Side-chain recognition between a minibinder and a Stenotrophomonas DUF4279 protein

The target, a DUF4279 domain-containing protein from Stenotrophomonas (possibly a single domain of it): MEYGRPYVVSSPARFRISLRIWHPEVRGDDITGMLGLSPKISYSAGDKRVTPKGTELTGFRTETFWSHEWLVGDSFEVAVAGISAKLLEKAEFLRHLKETGGRLEYFIGWFSTENSGFVLEHRLLKLISDLKINLAFDIYAER

The starting binder, a miniprotein of 94 residues: NDNDGIKVKAEVIEKNGIRLLRVKVTAKVAMEVTLYKILKSGDYRIEMKSAAGNETAELEAPASLGKSRFSVEIATASQTKVIPIEVIGDKIRI

Here is the predicted structure of the unmutated complex.
């Protein structure tokens, strides 16, 4: 069997990966500047609620929220490993966010019409943990 | 508050093999619209968009085959309104 034709691997799963950050005080612009990542969403604790065009809405932001989304790659394990390796250069900042009341999360949307899965090697899990980043999966398996 | 003219419509659609809740929101005034998925562990932000008065904000979220609960938060200059949405199969209750 292992001596037969190479298998053609089909990848029925699609995925999205975002980094999401909540913080009681650190400003969204500071997160952007420290991480060097353009945010999909960024607002800061205490700011007046406004639209992108500056129209005031009722209320104030009660916490900072910041998010960045990566373009989807071919392999989930490779994508999350590459992202985490780059974020390692900012590990001290990420740990500071956690220590000062922040929450950090990879948000993973996972879509598949067939049985699917992945393996996160223990070294990758340690890296993600050292960065203080939770893994949140939103899994949709349609049949 | 009827002064803002907030109207919400929802439907179940399919794009590229993915089952989605599509929500369309209009108001007479500028607004920010946030779509949440409601889980026992807490509310989970899916998407946030803004629209000018009389323009449509369209938001989409994956929907499971079974029961799925969402909410739409609409903020205007005068109010913040939260509208629950329940999806069971192809049925939607607002």
């Amino acid at each position: 069997m292992e001596y037969g034709r190479p298998y053609v691997v089909s990848s029925p799963a699609r995925f999205r990966i975002s980094l999401r950050i909540w913080h009681p005080e650190v400003r969204g612009d500071d997160i952007t500047g420290m991480l060097g990542l353009s945010p999909k969403i960024s607002y800061s604790a205490g700011d007046k609620r406004v639209t992108p065009k500056g129209t005031e809405l009722t209320g104030f932001r009660t916490e900072t929220f910041w998010s960045h989304e990566w373009l989807v790659g071919d392999s989930f394990e490779v994508a999350v490993a590459g992202i985490s390796a780059k974020l390692l250069e900012k590990a001290e900042f990420l740990r500071h966010l956690k220590e000062t009341g922040g929450r950090l999360e990879y948000f993973i949307g996972w879509f598949s019409t067939e049985n699917s899965g992945f393996v996160l090697e223990h070294r990758l899990l340690k890296l993600i943990s050292d960065l203080k980043i939770n893994l949140a999966f939103d899994i949709y398996a349609e049949r | 508050n009827d002064n803002d003219g907030i109207k919400v419509k929802a439907e179940v659609i399919e794009k590229n093999g993915i089952r989605l809740l599509r929500v369309k929101v209009t108001a007479k005034v500028a607004m920010e619209v946030t779509l949440y998925k409601i889980l026992k562990s807490g509310d989970y932000r899916i998407e946030m968009k803004s629209a000018a008065g009389n323009e449509t904000a369209e938001l989409e979220a994956p929907a499971s085959l079974g029961k799925s609960r969402f909410s739409v938060e609409i903020a205007t200059a005068s109010q913040t309104k939260v509208i629950p949405i329940e999806v069971i199969g192809d049925k939607i209750r607002i």

The site lies mostly on the target's strands, where the aromatic Tyr43, Phe65, Phe107, Phe111 and Tyr140 mingle with the basic Arg14 and Arg20 and the acidic Glu105 and Asp138. Target loops add Arg49, Thr51, Thr55, Leu57, Thr58 and Arg61. Every structure and binding outcome here comes from computation, and none has been measured. Each design is made from, and compared with, the best one so far, called the reference.

Design 1. Modeling suggests that, upon Leu65Val, the binder retains its affinity for the target. Leucine in this binder loop rests against target Glu142, whereas the shorter valine only grazes Glu142 and Arg143. The leucine contact apparently contributes little, and the starting design remains the reference.

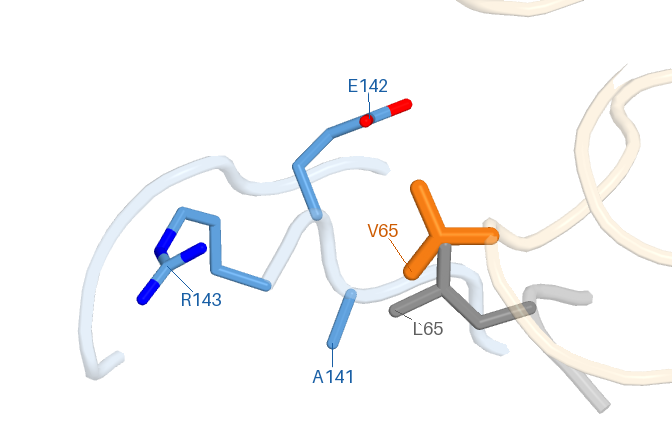
Leu65Val beside target Ala141, Glu142 and Arg143, with the old side chain gray, the new one orange and target residues blue. Here and below, any dashes link polar atoms that lie close in one sampled model; the text follows the consensus of the predictions, so the two can differ.

Design 2. For mutant Tyr44Arg, predicted target binding is enhanced. The tyrosine, on binder strand 4, lies against target Phe107. Arginine instead forms a salt bridge with target Glu105, which may outweigh its closeness to the like-charged target Arg20. Elsewhere, binder Arg19 meets target Tyr140, while binder Lys37 and the Pro62 backbone lose their hydrogen bonds to it. This design becomes the reference.

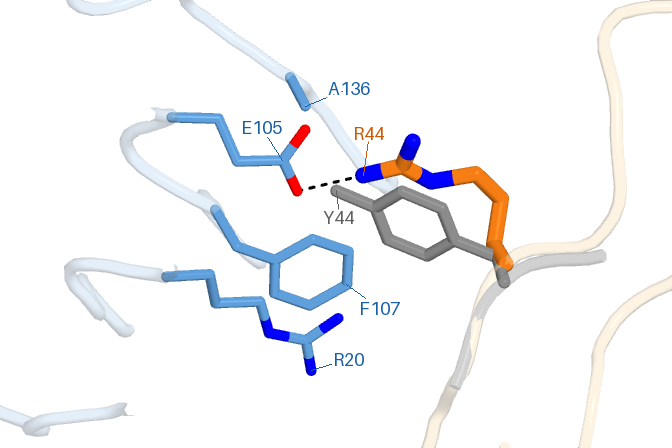
Tyr44Arg with target Arg20, Glu105, Phe107 and Ala136.

Design 3. Variant Lys37Arg, modeled against the target, shows essentially no change in affinity. Either side chain reaches from binder strand 3 to form a salt bridge with target Asp138. Arginine also lies against target Tyr140 and hydrogen-bonds to it, and binder Arg44 no longer crowds target Arg20, yet no net benefit follows. Lysine is kept.

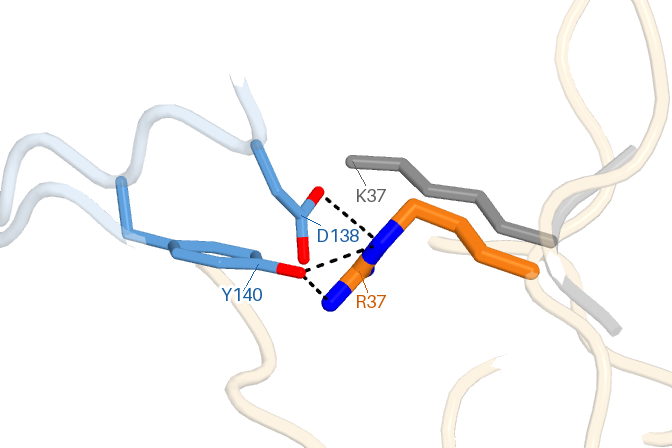
Lys37Arg with target Asp138 and Tyr140.

Design 4. Incorporating Ala30Asn is predicted to reduce affinity. Alanine in this binder loop sits against target Thr55, and asparagine keeps the contact while adding a hydrogen bond to it. The contacts do not explain the loss, although stripping water from an amide can cost more than a new bond repays. Alanine stays.

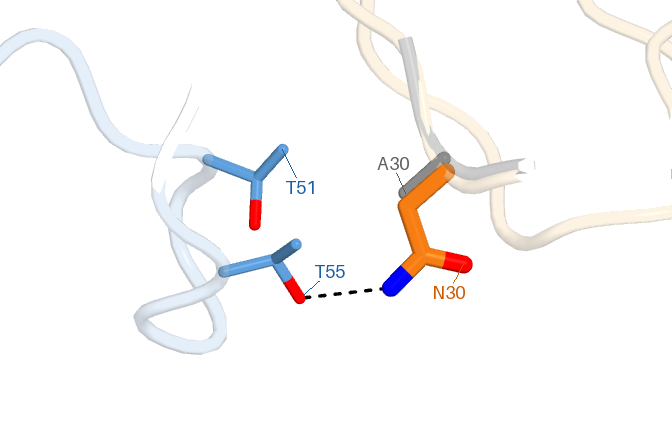
Ala30Asn with target Thr51 and Thr55.

Design 5. Modeling suggests that, upon Asn16Asp+Ala75Val, the binder gains affinity. Loop residue 16 keeps its backbone hydrogen bond to target Arg14, and residue 75, on strand 6, still leans on target Arg49, although binder Glu73 loses its salt bridge to that arginine. A negative charge near Arg14 or a larger nonpolar surface against Arg49 could help, but this design cannot separate the two. Both replacements enter the reference.

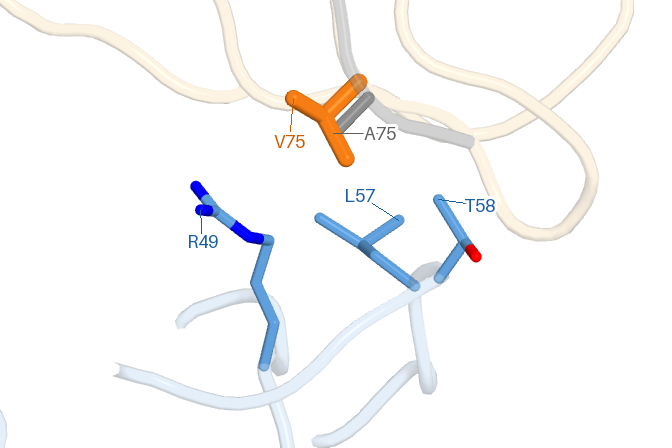
Ala75Val with target Arg49, Leu57 and Thr58.

Design 6. For mutant Glu32Phe, predicted binding is greatly diminished. The glutamate, on binder strand 3, forms salt bridges with target Arg49 and Arg61. With phenylalanine, the binder cannot be placed reliably on the target, so no new contacts can be described. Lost charge and added bulk are both plausible causes. Glutamate is retained.

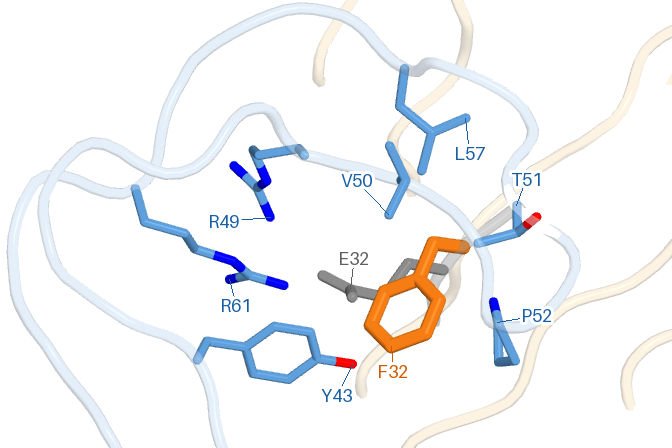
Glu32Phe with target Tyr43, Arg49, Val50, Thr51, Pro52, Leu57 and Arg61.

Design 7. Variant Glu32Leu shows a large loss in computed affinity. Leucine makes a nonpolar contact with target Leu57 but cannot pair with target Arg49 or Arg61. Because it is much closer to glutamate in size than phenylalanine is, the missing charge now looks a likelier cause than bulk. The reference is unchanged.

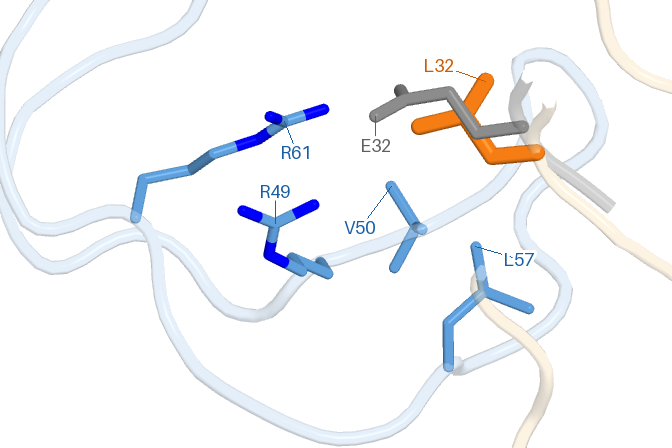
Glu32Leu with target Arg49, Val50, Leu57 and Arg61.

Design 8. Incorporating Ile46Met is predicted to boost affinity. Isoleucine, on binder strand 4, only skims target Arg20, Phe107, Asp138 and Tyr140. Methionine settles against Phe107, probably because its longer, unbranched chain reaches the ring more easily. Binder Lys37 also recovers its hydrogen bond to target Tyr140. This design is the new reference.

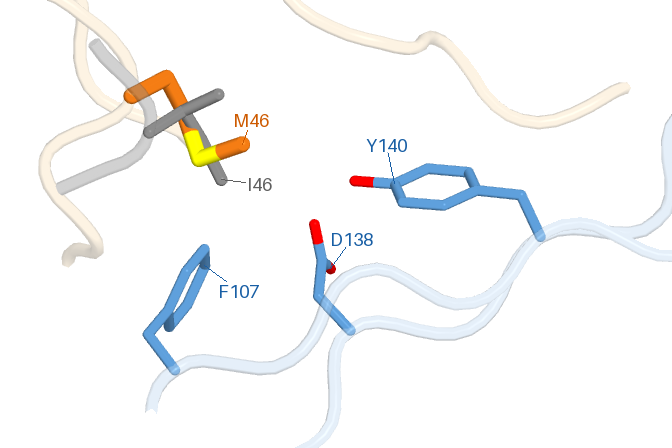
Ile46Met with target Phe107, Asp138 and Tyr140.

Design 9. Modeling suggests that, upon Arg44Asp, the binder loses affinity. In the current reference, the arginine's main contact is target Phe107. Aspartate keeps that contact and adds a salt bridge with target Arg20. The new pairing may fail to offset the cost of holding a carboxylate near an aromatic ring and the target's acidic Glu105. Arginine stays.

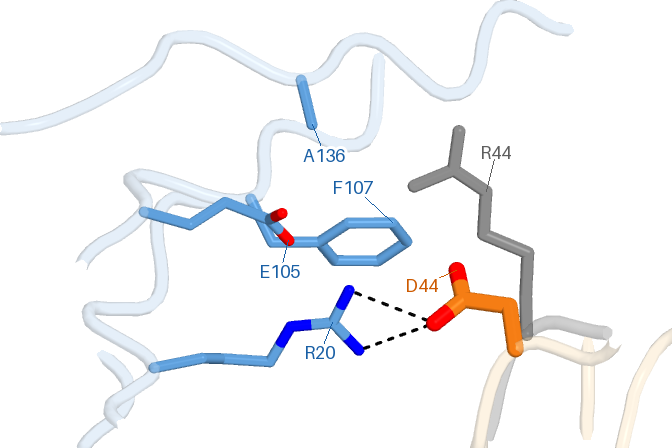
Arg44Asp with target Arg20, Glu105, Phe107 and Ala136.

Design 10. For mutant Arg44Val, predicted binding is preserved. Valine takes over the contact with target Phe107, while binder Met46 loses touch with that ring and binder Ser50 with target Thr51. Position 44 therefore seems not to require a positive charge in this setting, since a compact nonpolar group does about as well. The reference keeps arginine.

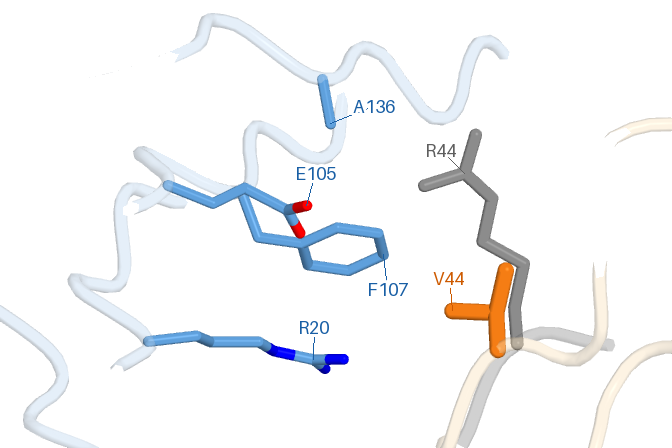
Arg44Val with target Arg20, Glu105, Phe107 and Ala136.

Design 11. Variant Thr76Ile shows no appreciable change in modeled affinity. This binder loop residue hydrogen-bonds to target Thr58 backbone to backbone, which probably explains why its side chain can vary. Binder Val75 picks up a contact with target Leu57, and binder Ser50 parts from target Thr51. The replacement is not adopted.

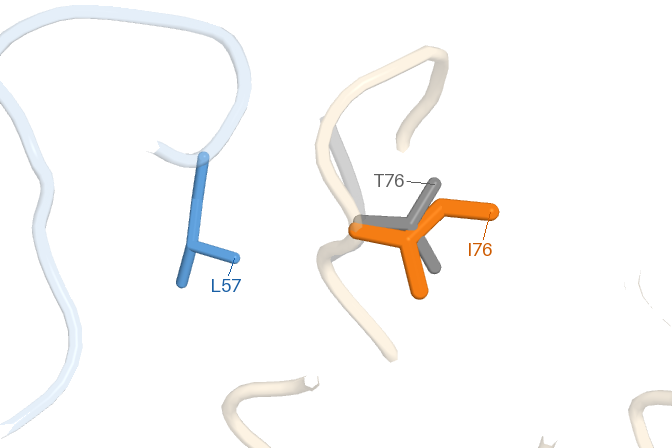
Thr76Ile beside target Leu57.

Design 12. Incorporating Ala63Glu is not expected to alter affinity. Alanine in this binder loop just brushes target Tyr140. Glutamate brushes Tyr140 and Glu142, seemingly too lightly for either attraction or repulsion to matter. Alanine remains.

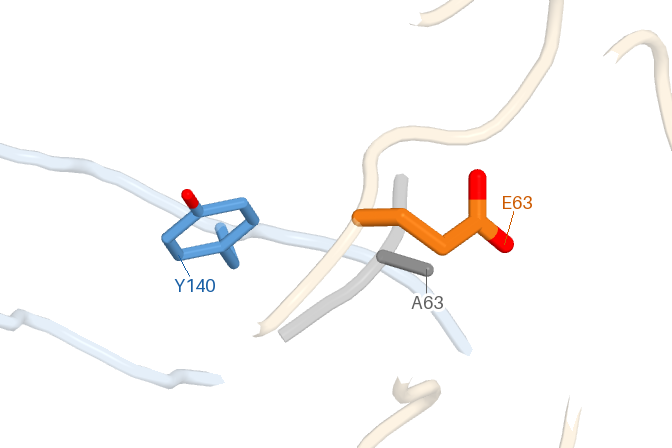
Ala63Glu beside target Tyr140.

Design 13. Modeling suggests that, upon Lys37Tyr, the binder loses affinity. Lysine supplies a salt bridge to target Asp138 and a hydrogen bond to target Tyr140. Tyrosine gives up both and makes only glancing contact with Tyr140. Together with the tolerance for arginine, this points to a preference for a long, positively charged side chain. Lysine is kept.

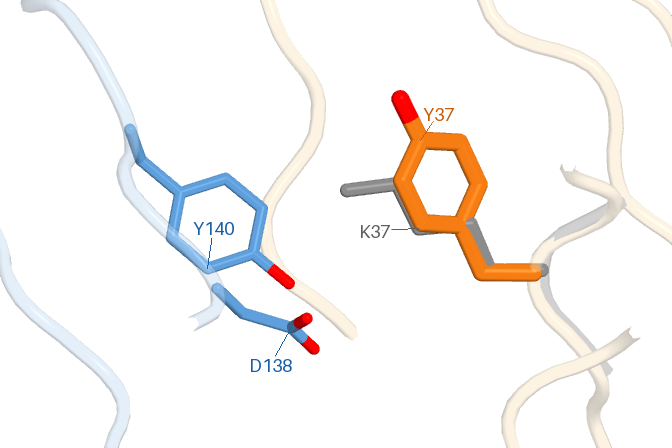
Lys37Tyr with target Asp138 and Tyr140.

Design 14. For mutant Val75Ala, predicted binding is preserved. Alanine still touches target Arg49, binder Glu73 regains its salt bridge to that residue, and binder Arg44 forms one with target Asp138. This reversal hints that Asn16Asp supplied the gain in design 5, although that replacement is never tested alone and the reference has since acquired Met46. Valine is carried forward.

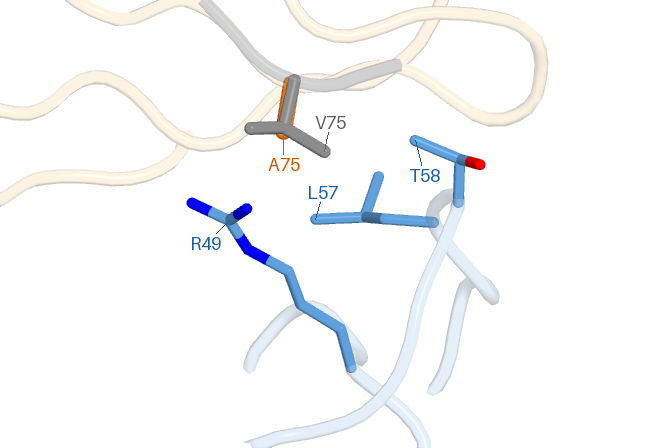
Val75Ala with target Arg49, Leu57 and Thr58.

Design 15. Variant Glu32Arg shows a large loss in predicted affinity. The replacement reverses the charge that pairs with target Arg49 and Arg61, and the modeling finds no dependable arrangement of the complex. Repulsion is plausible, but what the phenylalanine, leucine and arginine variants share is the absence of the carboxylate. Glutamate stays.

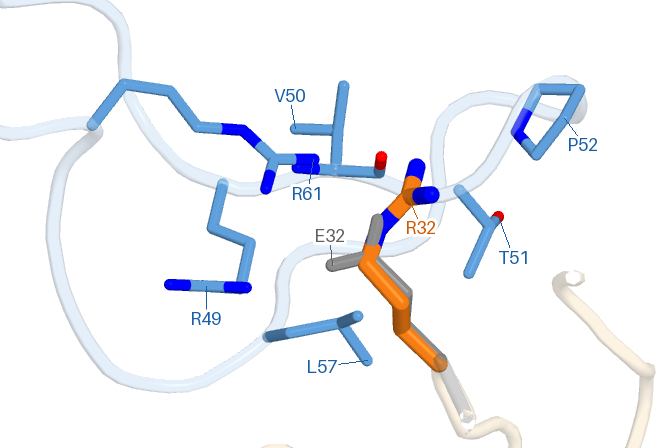
Glu32Arg, laid onto the earlier design's pose, with target Arg49, Val50, Thr51, Pro52, Leu57 and Arg61.

Design 16. Incorporating Ile18Leu is predicted to leave affinity about the same. On binder strand 2, either isomer nestles against target Arg14 and Phe111, so nonpolar bulk appears to matter more than the position of the branch. Binder Ser50 again loses contact with target Thr51, with no evident penalty. Isoleucine is retained.

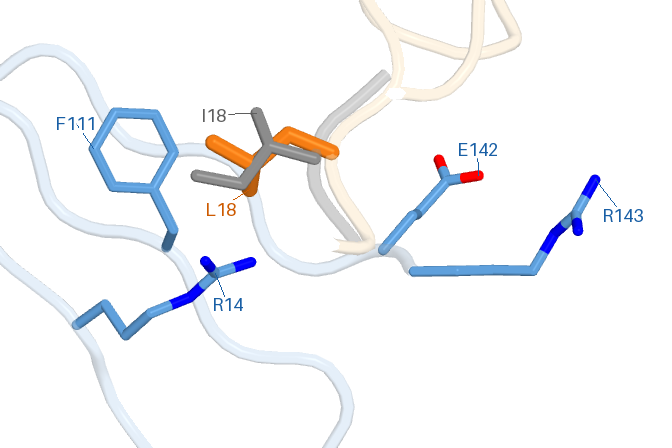
Ile18Leu with target Arg14, Phe111, Glu142 and Arg143.

Design 17. Modeling suggests that, upon Gln79Asn, the binder retains its affinity. Both amides, in a binder loop at the edge of the interface, make only faint contact with target Thr58, so shortening the side chain has little to disturb. The reference stands.

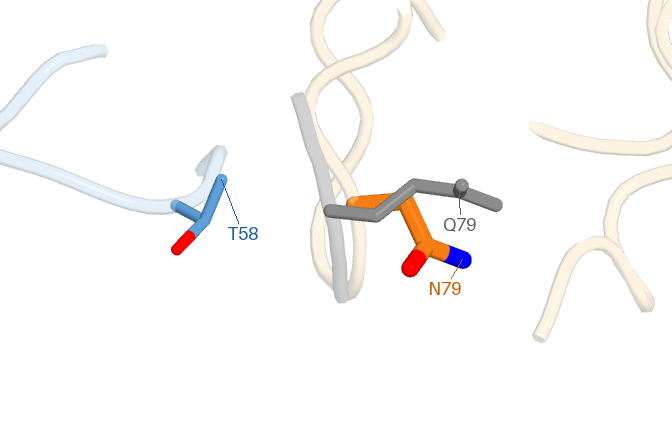
Gln79Asn beside target Thr58.

Design 18. For mutant Arg45Ile, predicted binding is enhanced. Isoleucine, on binder strand 4, gives up arginine's hydrogen bond to target Tyr43 but keeps the backbone hydrogen bond to target Arg20 and the contact with target Phe65. A branched nonpolar residue favors a strand and may suit this aromatic patch better than a charged one. Elsewhere, binder Lys37 presses closer to target Asp138, binder Glu73 pairs again with target Arg49, and binder Val75 reaches target Leu57, while binder Ser50 leaves target Thr51. The replacement is adopted.

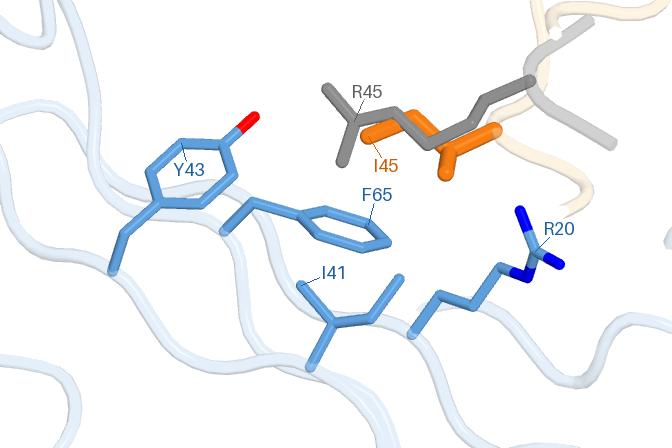
Arg45Ile with target Arg20, Ile41, Tyr43 and Phe65.

Design 18 is the best overall, combining Asn16Asp+Tyr44Arg+Arg45Ile+Ile46Met+Ala75Val. Its predicted binding is far better than that of the starting design, and its interface is modeled with confidence.

The final sequence: NDNDGIKVKAEVIEKDGIRLLRVKVTAKVAMEVTLYKILKSGDRIMEMKSAAGNETAELEAPASLGKSRFSVEIVTASQTKVIPIEVIGDKIRI

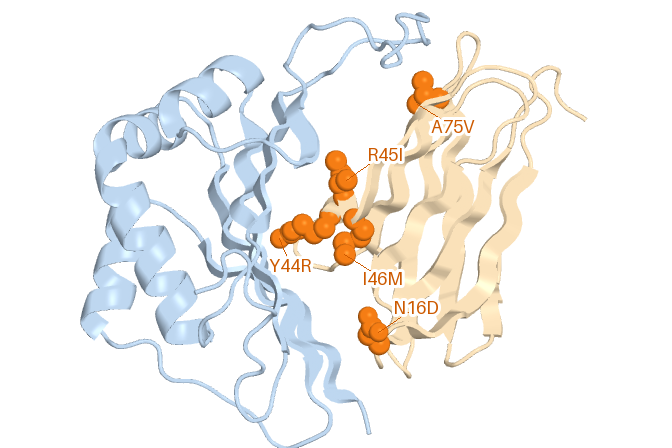
The whole final complex, with the target pale blue, the binder pale orange and the side chains that differ from the start as orange spheres.

Against this target, the predictions favor above all a glutamate at binder position 32, facing target Arg49 and Arg61. Aromatic, aliphatic and basic substitutes all fare far worse. They also favor lysine or arginine at binder position 37, opposite target Asp138 and Tyr140.

Along binder strand 4, the models prefer side chains that cover the target's aromatic residues: isoleucine at 45 against Phe65, and methionine at 46 against Phe107. Arginine at 44 ends up against target Trp22 and Phe107, with a salt bridge to Glu105, although valine does about as well where tested. Isoleucine or leucine suits binder position 18, beside target Arg14 and Phe111. Binder Met48, against target Ile41 and Tyr43, and binder Pro62, against target Phe111 and Tyr140, also line the interface, but neither is varied.

Backbone hydrogen bonds tie binder positions 16, 45, 62 and 76 to target Arg14, Arg20, Tyr140 and Thr58, respectively. Aspartate at binder position 16 may help, while positions 63, 65, 75, 76 and 79 tolerate the alternatives tried. The predictions argue against removing the charge at binder position 32 or 37, and against asparagine at 30 or aspartate at 44, where a new polar contact comes with weaker computed binding.